This document concerns Activator of Hsp90 ATPase 1 family protein, from Bacillales; the sequence shown may be one domain of it.

Target sequence: MSTVKSHVEGTTLIMERLFKAPRQLVFEAFSTPAHLEKWWGPSGWETKVYSFDFKPGGIWHYCMTCVDKEQGDFYGMESWGKSTFIDIDPYSRIVYTDAFSDADGHVNPDLPVMTITNEFLDTSEGTLFISRSEFPNEEALQQVVEMGAVEGFTSQLDRLEAIVSQ

Starting binder, a nanobody: QVKLQQSGGGLVQPGGSLRLSCAASESIFSIANMGWYRQAPGNQRELVATITSRGRTKYADSVKGRFTISRDNAKNTVYLQMNNLEPGDTAVYYCNLGLVHPGSEPREYWGQGTQVTVSS

Modelled complex:
């Protein structure tokens, strides 16, 4: 059984997951560089956070490096990302952009930039996490889905669960 | 859809030089990891050289000092300069482009292959 539900509305990819953890702990996993370095990125990749200013207009710049020799051709590959925080409602919601970047923090203007809204809702069983990724158009959404976005994010959320269930 | 178009290659005498080129069809090249691999008949495909988006390179021991990988992001092109070629370098050479987004599975794209033959 999938632990993540996903669907598309227009140009928005929506992913939902119930975490058996308090909202504060789940929110802190997204707002703490040391936590992000533990769960952010595909399985077998290490994330390093180079900038993290958790406020509206703040920059989050990071690199993922494949350290798993079992992944063959991917071993040693790097992927850089740059996010700008737009709005933060403590323990309830984070809005940010997400873009591919180079190591110097340059975003390629021809590549899609997503706007991500992460919501954290209290329930009787824990925290309902809802992620809405708004794409600039259908082609950009399809490109990221073809890159395995649903599968990859599900894997990341499994690692986040391990952190907050300590 | 990412497409990779290779060029260069051919027949060369031992000690000669060739330059392989691989152009990506899309602007995502600047954030991609690029590589060159080769496969001789009856062998597994093997790594020759890689270059990350920030320019960090890695080479197979058999080609260190003789081959140079480079990238030109303005042209969406990766190069392999092959100097001092030996008969053992004879193979089909493949260009590779690797991408990963934090919420995604890693993806690879391969070029069509280019024959390099070093006469013995």
């Amino acid at each position: 059984m999938s632990t993540v539900k996903s669907h598309v509305e227009g140009t928005t990819l929506i992913m939902e997951r119930l975490f058996k953890a308090p909202r504060q702990l789940v929110f802190e996993a997204f707002s703490t560089p040391a936590h992000l370095e533990k769960w952010w990125g595909p399985s077998g990749w290490e994330t390093k956070v180079y900038s993290f200013d958790f406020k509206p207009g703040g920059i989050w710049h990071y690199c993922m490096t494949c350290v798993d020799k079992e992944q063959g051709d991917f071993y040693g590959m790097e992927s850089w990302g740059k996010s700008t925080f737009i709005d933060i409602d403590p323990y309830s919601r984070i809005v940010y952009t997400d873009a591919f970047s180079d190591a110097d923090g340059h975003v390629n203007p021809d590549l899609p930039v997503m706007t991500i809204t992460n919501e954290f809702l209290d329930t009787s069983e824990g925290t309902l996490f809802i992620s809405r990724s708004e794409f600039p158009n259908e082609e950009a959404l399809q490109q990221v889905v073809e890159m395995g976005a649903v599968e990859g994010f599900t894997s990341q959320l499994d690692r986040l669960e391990a952190i907050v269930s300590q | 859809q990412v497409k990779l178009q290779q060029s260069g290659g051919g027949l060369v005498q031992p000690g000669g030089s060739l330059r392989l080129s691989c152009a990506a069809s899309e602007s995502i090249f600047s954030i991609a990891n690029m590589g060159w691999y080769r496969q001789a008949p009856g062998n597994q495909r093997e790594l020759v050289a890689t270059i990350t988006s920030r320019g960090r390179t890695k080479y197979a021991d058999s080609v260190k000092g003789r081959f140079t990988i480079s990238r030109d992001n303005a042209k969406n092109t990766v190069y392999l300069q092959m100097n001092n070629l030996e008969p053992g370098d004879t193979a089909v050479y493949y260009c590779n482009l690797g991408l990963v987004h934090p919420g995604s599975e890693p993806r690879e794209y391969w070029g069509q292959g280019t024959q390099v033959t070093v006469s013995s």

Both the complexes and the binding outcomes described here come from computer modelling, not from any laboratory measurement.

### Step 1: Arg56→His

Q: Residues are numbered in order along each chain, and each step changes the baseline, meaning the best design so far. Here that is the starting nanobody. Its Arg56 sits in CDR2, and the model gives no dependable placement for it against the target. The mutation swaps a long, positively charged side chain for a shorter aromatic ring that is only weakly basic. Quick sanity check on Arg56→His: gain, loss, or wash?

A: Wash, by prediction. The histidine variant has no dependable placement either, so there are no contacts to compare. One inference is that binding does not hinge on a full positive charge here. The baseline stays as it was.

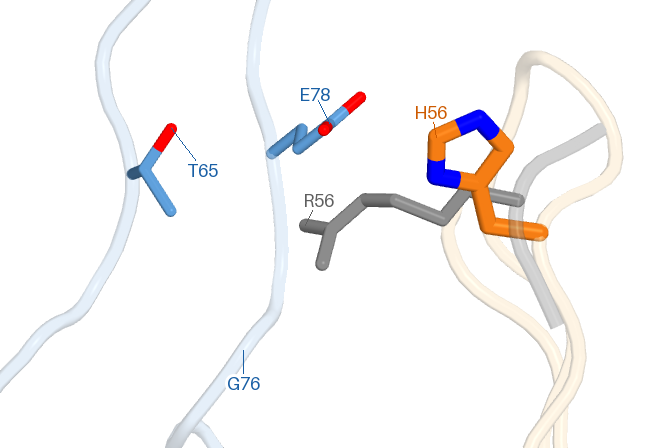
Close-up of Arg56→His, with the old side chain in gray, the new one in orange, and target residues Thr65, Gly76 and Glu78 in blue. Each close-up shows one of several predicted models, with close polar atoms joined by dashes; the text goes by what most predictions agree on, which may be fewer bonds.

### Step 2: Ser104→Pro

Q: Ser104 lies in CDR3, the long loop that is often central to how a nanobody binds. The baseline still lacks a trustworthy pose, so what this serine touches is unknown. The mutation replaces a small, flexible, polar residue with a rigid ring. Would Ser104→Pro be a gain or a loss for binding to the target?

A: A loss, the model predicts. The variant also lacks a trustworthy pose, so contacts cannot explain the drop. Proline restricts the backbone, and a plausible inference is that the loop then has trouble taking a shape that suits the target. Serine stays in the baseline.

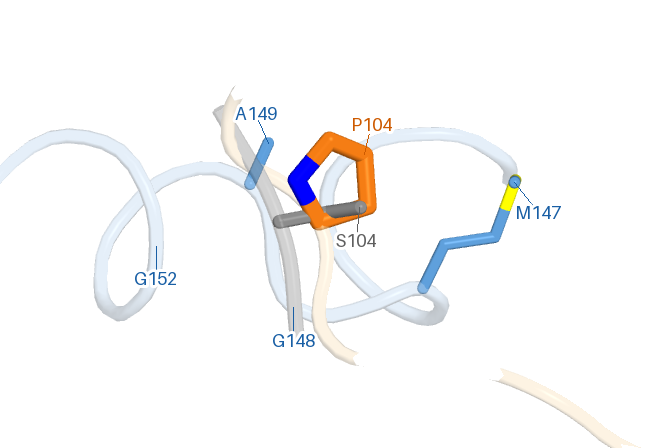
Close-up of Ser104→Pro, with target residues Met147, Gly148, Ala149 and Gly152.

### Step 3: Ser53→Thr

Q: Ser53 is in CDR2, and again the baseline offers no reliable view of its surroundings. Threonine keeps serine's hydroxyl and adds one methyl group. Statement: Ser53→Thr would impair recognition of the target. True?

A: Not true; recognition is predicted to stay steady. With no reliable pose before or after, the structures say nothing about why. The change is chemically mild, which may be all there is to it. The baseline is unchanged.

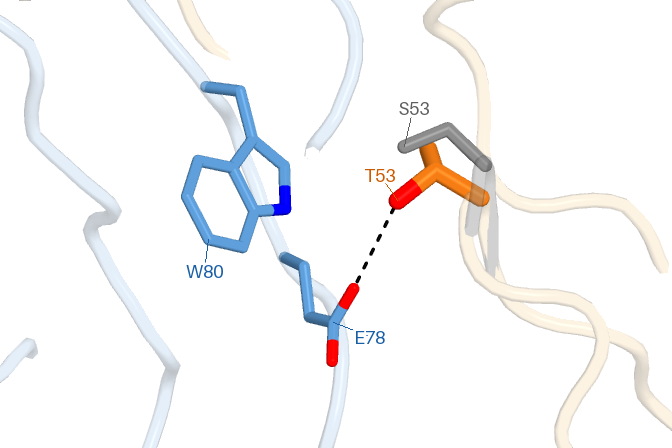
Close-up of Ser53→Thr, with target residues Glu78 and Trp80.

### Step 4: Pro102→Gln

Q: Pro102 is in CDR3, and its contacts in the baseline are not reliably modelled. The mutation exchanges a rigid, nonpolar ring for a longer, flexible side chain ending in an amide, a group that can form hydrogen bonds. Does the Pro102→Gln variant outperform the baseline at binding?

A: Yes, it is predicted to outperform. The complex now has a pose worth reading. In it, binder Gln102 lies against target Trp40, Tyr62 and Asp98, and also hydrogen-bonds to Asp98. The likely reason is that glutamine can pair with polar groups while resting against aromatic ones, and proline's side chain has nothing to offer a polar partner. This variant becomes the baseline.

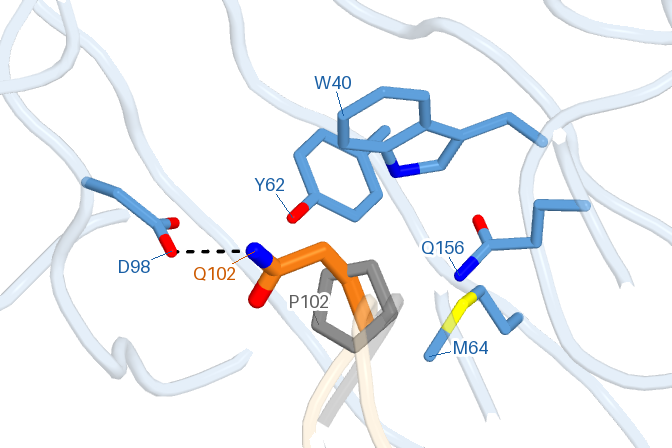
Close-up of Pro102→Gln, with target residues Trp40, Tyr62, Met64, Asp98 and Gln156.

### Step 5: Thr52→His

Q: In the new baseline, Thr52 of CDR2 rests against target Glu78, which lies on a strand. The mutation puts a larger aromatic ring in place of this compact side chain. Quick sanity check on Thr52→His: gain, loss, or wash?

A: Loss, in the model's estimate. The variant no longer has a dependable pose, so no new contacts can be named. Perhaps the bulkier ring does not fit where threonine did, though without a pose that remains a guess. Threonine is kept in the baseline.

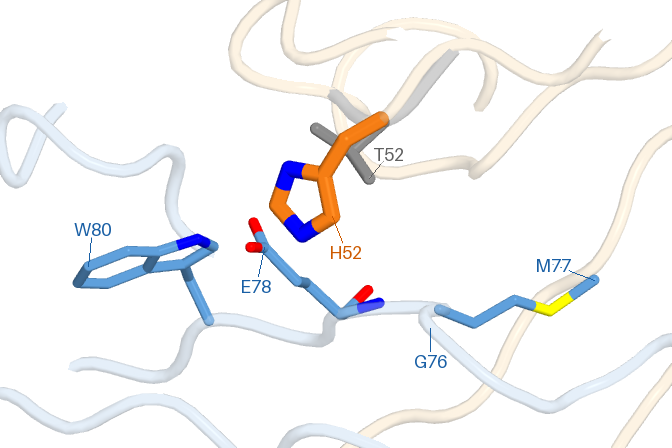
Close-up of Thr52→His, laid onto the earlier design's pose, with target residues Gly76, Met77, Glu78 and Trp80.

### Step 6: Asn96→Asp

Q: Asn96 stands at the start of CDR3 and makes only slight contact with target Met77. Aspartate is almost the same size and shape as asparagine, but it carries a negative charge. Would Asn96→Asp be a gain or a loss for binding to the target?

A: A loss, according to the prediction. The dependable pose disappears, and the small contact with Met77 can no longer be confirmed. Since size barely changes, the added charge is the natural suspect: a nonpolar methionine gives it nothing to pair with. The baseline keeps asparagine.

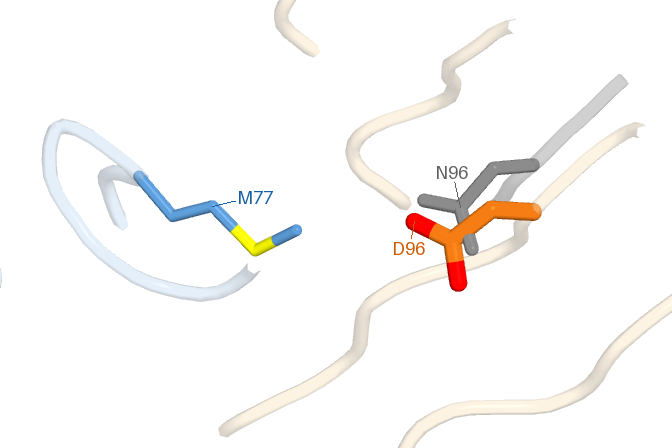
Close-up of Asn96→Asp, with target residue Met77.

### Step 7: Val100→Leu

Q: Val100, in CDR3, nestles against target Pro42, Trp45 and Ser79. Its backbone also hydrogen-bonds to Ser79. Leucine is nonpolar like valine, but reaches one carbon further. Statement: Val100→Leu would impair recognition of the target. True?

A: Not true; recognition is predicted to improve, and by a large margin. Leu100 keeps every contact valine had, including the backbone hydrogen bond to Ser79, and adds target Met64. The likely reason is that the longer side chain fills more of a greasy pocket without disturbing what already worked. Leucine joins the baseline.

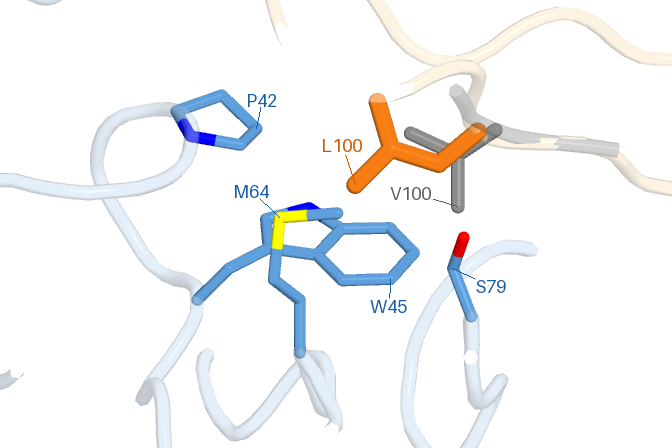
Close-up of Val100→Leu, with target residues Pro42, Trp45, Met64 and Ser79.

### Step 8: Ile31→Val

Q: Ile31 belongs to CDR1 and lies against target Phe100 and Leu111, both nonpolar. The mutation trims the side chain by one carbon and leaves its nonpolar character intact. Does the Ile31→Val variant outperform the baseline at binding?

A: Yes, it is predicted to outperform. Val31 touches the same two residues, Phe100 and Leu111, so the contacts do not explain the improvement. A slightly easier fit for the smaller side chain is possible, but nothing in the pose proves it. Valine is carried forward in the baseline.

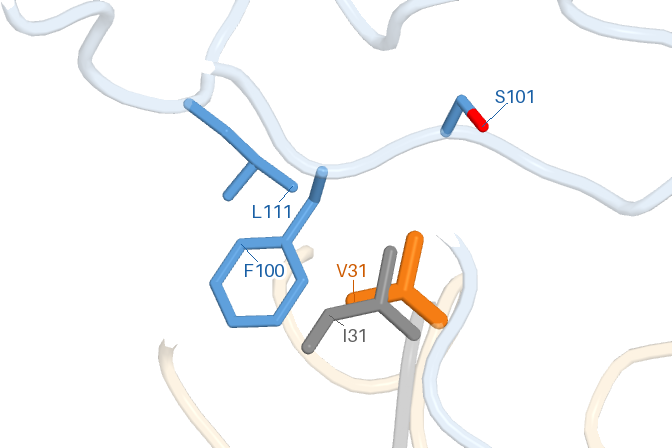
Close-up of Ile31→Val, with target residues Phe100, Ser101 and Leu111.

### Step 9: Arg107→Thr

Q: Arg107 is in CDR3 and lies along target Met147, a helix residue. No salt bridge is modelled for it. The mutation exchanges a long, charged side chain for a short, neutral one with a hydroxyl. Quick sanity check on Arg107→Thr: gain, loss, or wash?

A: Gain, by prediction. Thr107 still contacts Met147, while nearby in the same loop the backbone of Gly103 loses a hydrogen bond to target Gln156. The listed contacts therefore do not account for the result. One inference is that the arginine's charge was earning little beside a nonpolar methionine. Threonine enters the baseline.

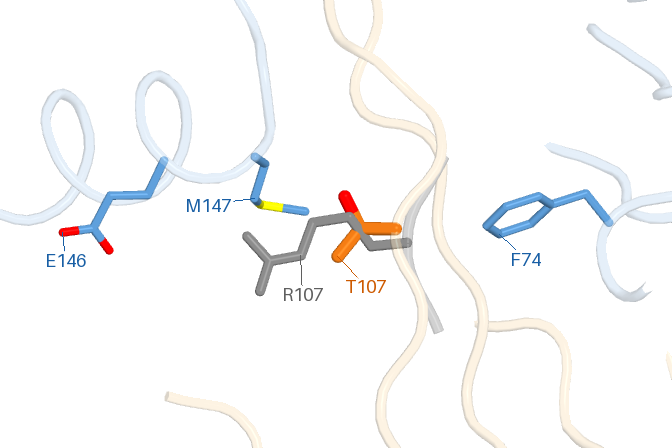
Close-up of Arg107→Thr, with target residues Phe74, Glu146 and Met147.

### Step 10: Arg54→Leu

Q: Arg54, in CDR2, forms a salt bridge with target Glu78 and also lies against Trp80 and Ala103. Leucine could keep the nonpolar part of that role but has no charge. Would Arg54→Leu be a gain or a loss for binding to the target?

A: A loss, and a large one in the prediction. Leu54 still covers Trp80 and Ala103, but the salt bridge is gone. Elsewhere, His101 moves from Met147 to Met114, and the backbone of Gly103 gains a hydrogen bond to Gln156, neither of which makes up the difference. The likely cause is the missing positive charge opposite Glu78. Arginine remains in the baseline.

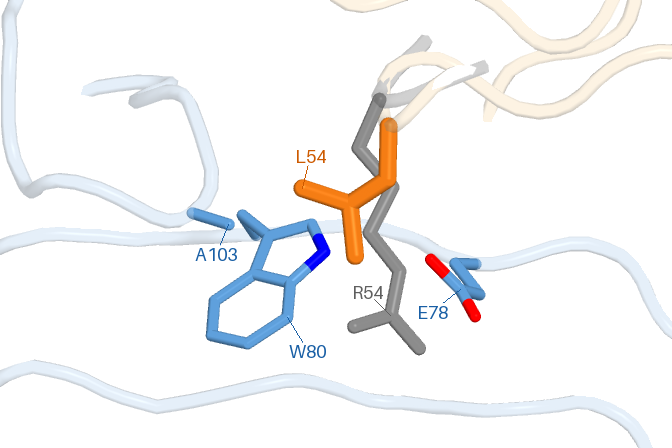
Close-up of Arg54→Leu, with target residues Glu78, Trp80 and Ala103.

### Step 11: Asn33→Leu

Q: Asn33, in CDR1, touches target Met77, and its side chain hydrogen-bonds to the backbone of Glu78. Leucine is similar in size but cannot form hydrogen bonds through its side chain. Statement: Asn33→Leu would impair recognition of the target. True?

A: True, recognition is predicted to be impaired, and severely. Leu33 still touches Met77 but loses the hydrogen bond. Thr52 also comes away from Glu78, and Arg54 from Trp80 and Ala103. New contacts appear elsewhere: Glu26 bonds to Gln143, Leu99 meets Phe100, and His101 meets Met114. They do not rescue the prediction. Probably the lost polar contact matters most, since the nonpolar one survives. The baseline keeps asparagine.

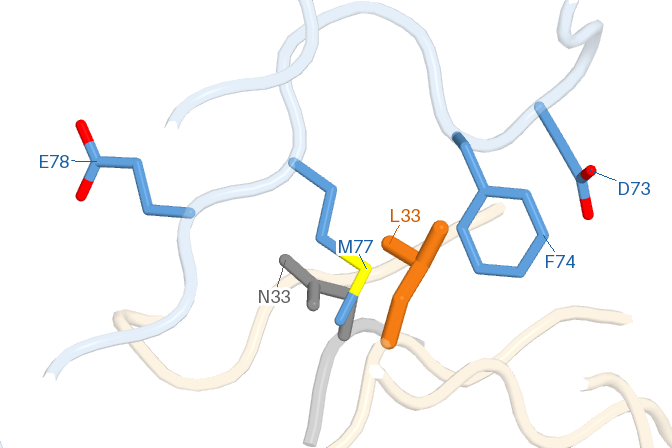
Close-up of Asn33→Leu, with target residues Asp73, Phe74, Met77 and Glu78.

### Step 12: Glu105→Tyr

Q: Glu105 sits in CDR3 beside a target helix. Its backbone hydrogen-bonds with the backbone of Met147, and the residue lies close against Gly148, Glu151 and Gly152. Tyrosine brings a large aromatic ring and no charge. Does the Glu105→Tyr variant outperform the baseline at binding?

A: No, it is predicted to underperform by a wide margin. Tyr105 keeps only faint contact with Met147 and Gly148, and the backbone hydrogen bond is lost. Gln102 suffers too, giving up Trp40, Met64 and a hydrogen bond to Gln156. The likely reason is that the bulky ring does not fit against this close helix surface and shifts the loop. Glutamate stays in the baseline.

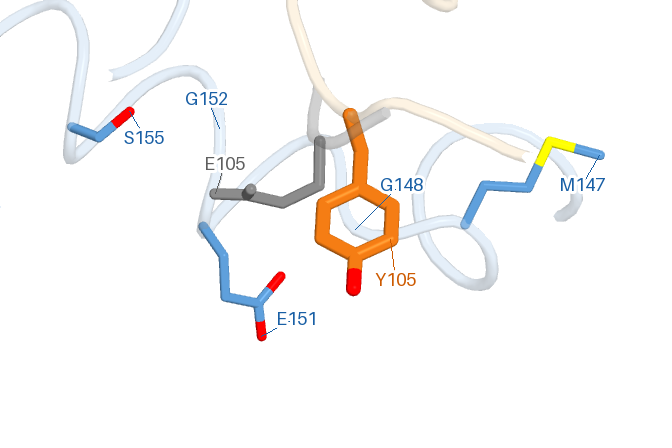
Close-up of Glu105→Tyr, with target residues Met147, Gly148, Glu151, Gly152 and Ser155.

### Step 13: Ser104→Thr

Q: Ser104 returns, now with a readable pose. It lightly grazes target Pro42, Val144, Met147, Gly148, Ala149 and Gly152. Threonine adds a methyl group and retains the hydroxyl. Quick sanity check on Ser104→Thr: gain, loss, or wash?

A: Wash, the model suggests. Thr104 sits more firmly on Met147, Gly148 and Ala149, and the backbone of Gly103 gains a hydrogen bond to Gln156, while Glu105 loses its contact with Gly152. These gains and losses may roughly cancel. The baseline does not change.

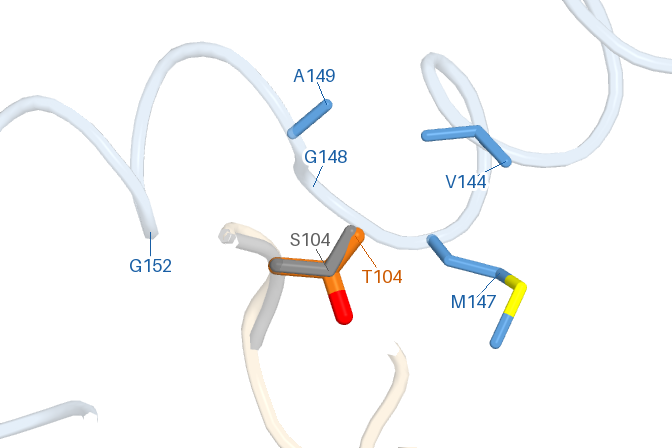
Close-up of Ser104→Thr, with target residues Val144, Met147, Gly148, Ala149 and Gly152.

### Step 14: Ser104→Val

Q: The same serine, with the same light contacts along the helix, is now exchanged for valine. Valine has nearly the shape of threonine, but a methyl group stands where the hydroxyl would be. Would Ser104→Val be a gain or a loss for binding to the target?

A: A loss, and the predicted drop is large. Val104 contacts Met147, Gly148 and Ala149, just as threonine does, yet Gln102 loses Met64 and its hydrogen bond to Gln156. Because threonine and valine are so alike in size, the comparison points to the hydroxyl as the feature worth keeping, although no hydrogen bond from it is modelled. Serine stays in the baseline.

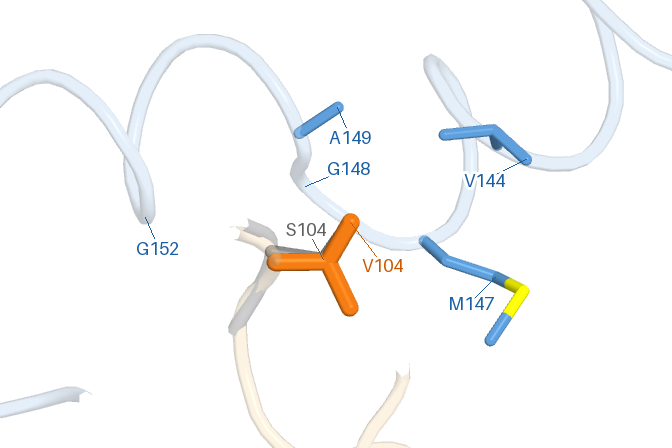
Close-up of Ser104→Val, with target residues Val144, Met147, Gly148, Ala149 and Gly152.

### Step 15: Thr52→Asn

Q: Thr52 still rests against target Glu78, with Arg54 and Arg56 of the binder both forming salt bridges to that same glutamate. Asparagine is about as large as threonine but more polar, and it lacks the methyl group. Statement: Thr52→Asn would impair recognition of the target. True?

A: True, recognition is predicted to be impaired. Asn52 does gain a hydrogen bond to Glu78, and Ser104 settles onto Met147. But Arg56 loses its salt bridge with Glu78, and Arg54 comes away from Trp80. A fair inference is that the new bond costs more than it brings by disturbing the neighboring arginines. The baseline keeps threonine.

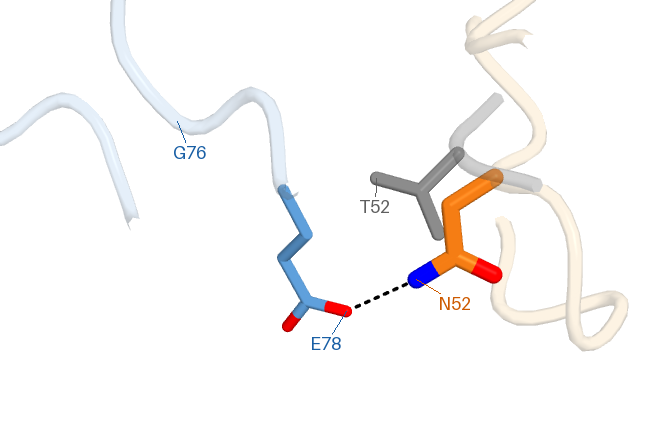
Close-up of Thr52→Asn, with target residues Gly76 and Glu78.

### Step 16: Arg56→Ile

Q: Arg56 now has a readable role: a salt bridge with target Glu78. Isoleucine is nonpolar and cannot form one. Does the Arg56→Ile variant outperform the baseline at binding?

A: No, they are predicted to perform alike. Ile56 makes no lasting contact with the target, and the salt bridge is lost. Arg54 still pairs with Glu78, which may be why the loss of a second positive charge costs so little. The baseline stands.

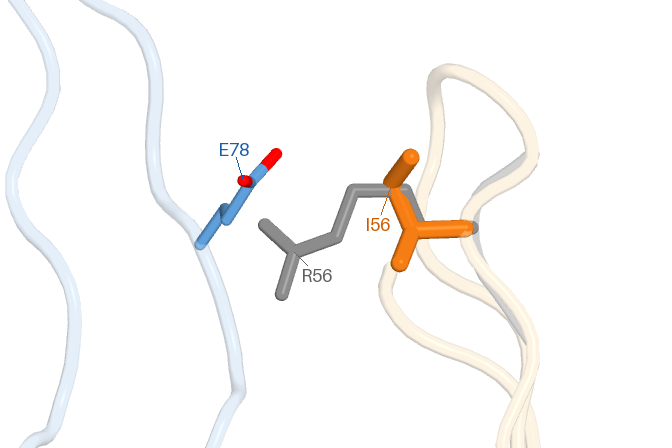
Close-up of Arg56→Ile, with target residue Glu78.

### The final design

The best design overall is the baseline set at step 9. It carries Pro102→Gln, Val100→Leu, Ile31→Val and Arg107→Thr, and it is predicted to bind far better than the starting nanobody.

Final binder: QVKLQQSGGGLVQPGGSLRLSCAASESIFSVANMGWYRQAPGNQRELVATITSRGRTKYADSVKGRFTISRDNAKNTVYLQMNNLEPGDTAVYYCNLGLLHQGSEPTEYWGQGTQVTVSS

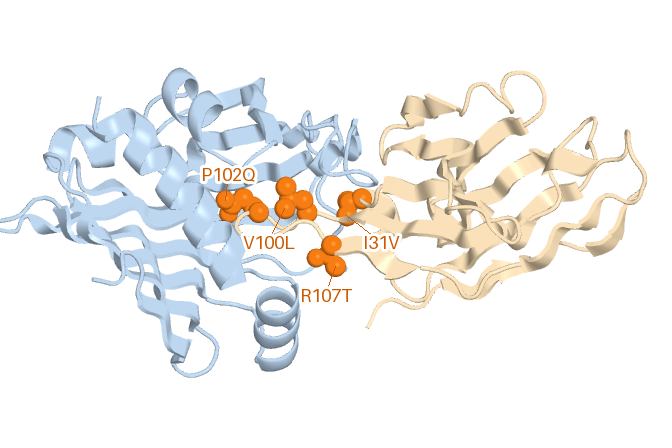
The whole final complex, with the target in pale blue, the binder in pale orange, and the side chains that differ from the start as orange spheres.

### What this target wants from a binder

The predictions favor a nonpolar side chain at position 100, long enough to reach target Pro42, Trp45 and Met64; leucine does this better than valine. At position 31, a compact nonpolar residue suits Phe100 and Leu111, with valine ahead of isoleucine for reasons the contacts leave open.

Around target Glu78, they favor a positive charge at position 54, asparagine at 33 and threonine at 52. Position 56 is more forgiving: its arginine also pairs with Glu78, yet isoleucine does as well, and histidine made no difference in the starting design.

In CDR3, glutamine at 102 is favored over proline, resting on Trp40, Tyr62 and Met64 and bonding to Gln156. Along the target helix around Met147, the predictions favor keeping glutamate at 105 over tyrosine, a small hydroxyl-bearing residue at 104, and threonine rather than arginine at 107.

What they advise against is a negative charge at 96, proline or valine at 104, a bulky ring at 105, and any trade of a polar partner near Glu78 for a purely nonpolar one at 33 or 54. One open question is binder Glu108, which sits close to target Asp73 with the same charge. No step changes it, so whether a neutral residue would do better there is untested.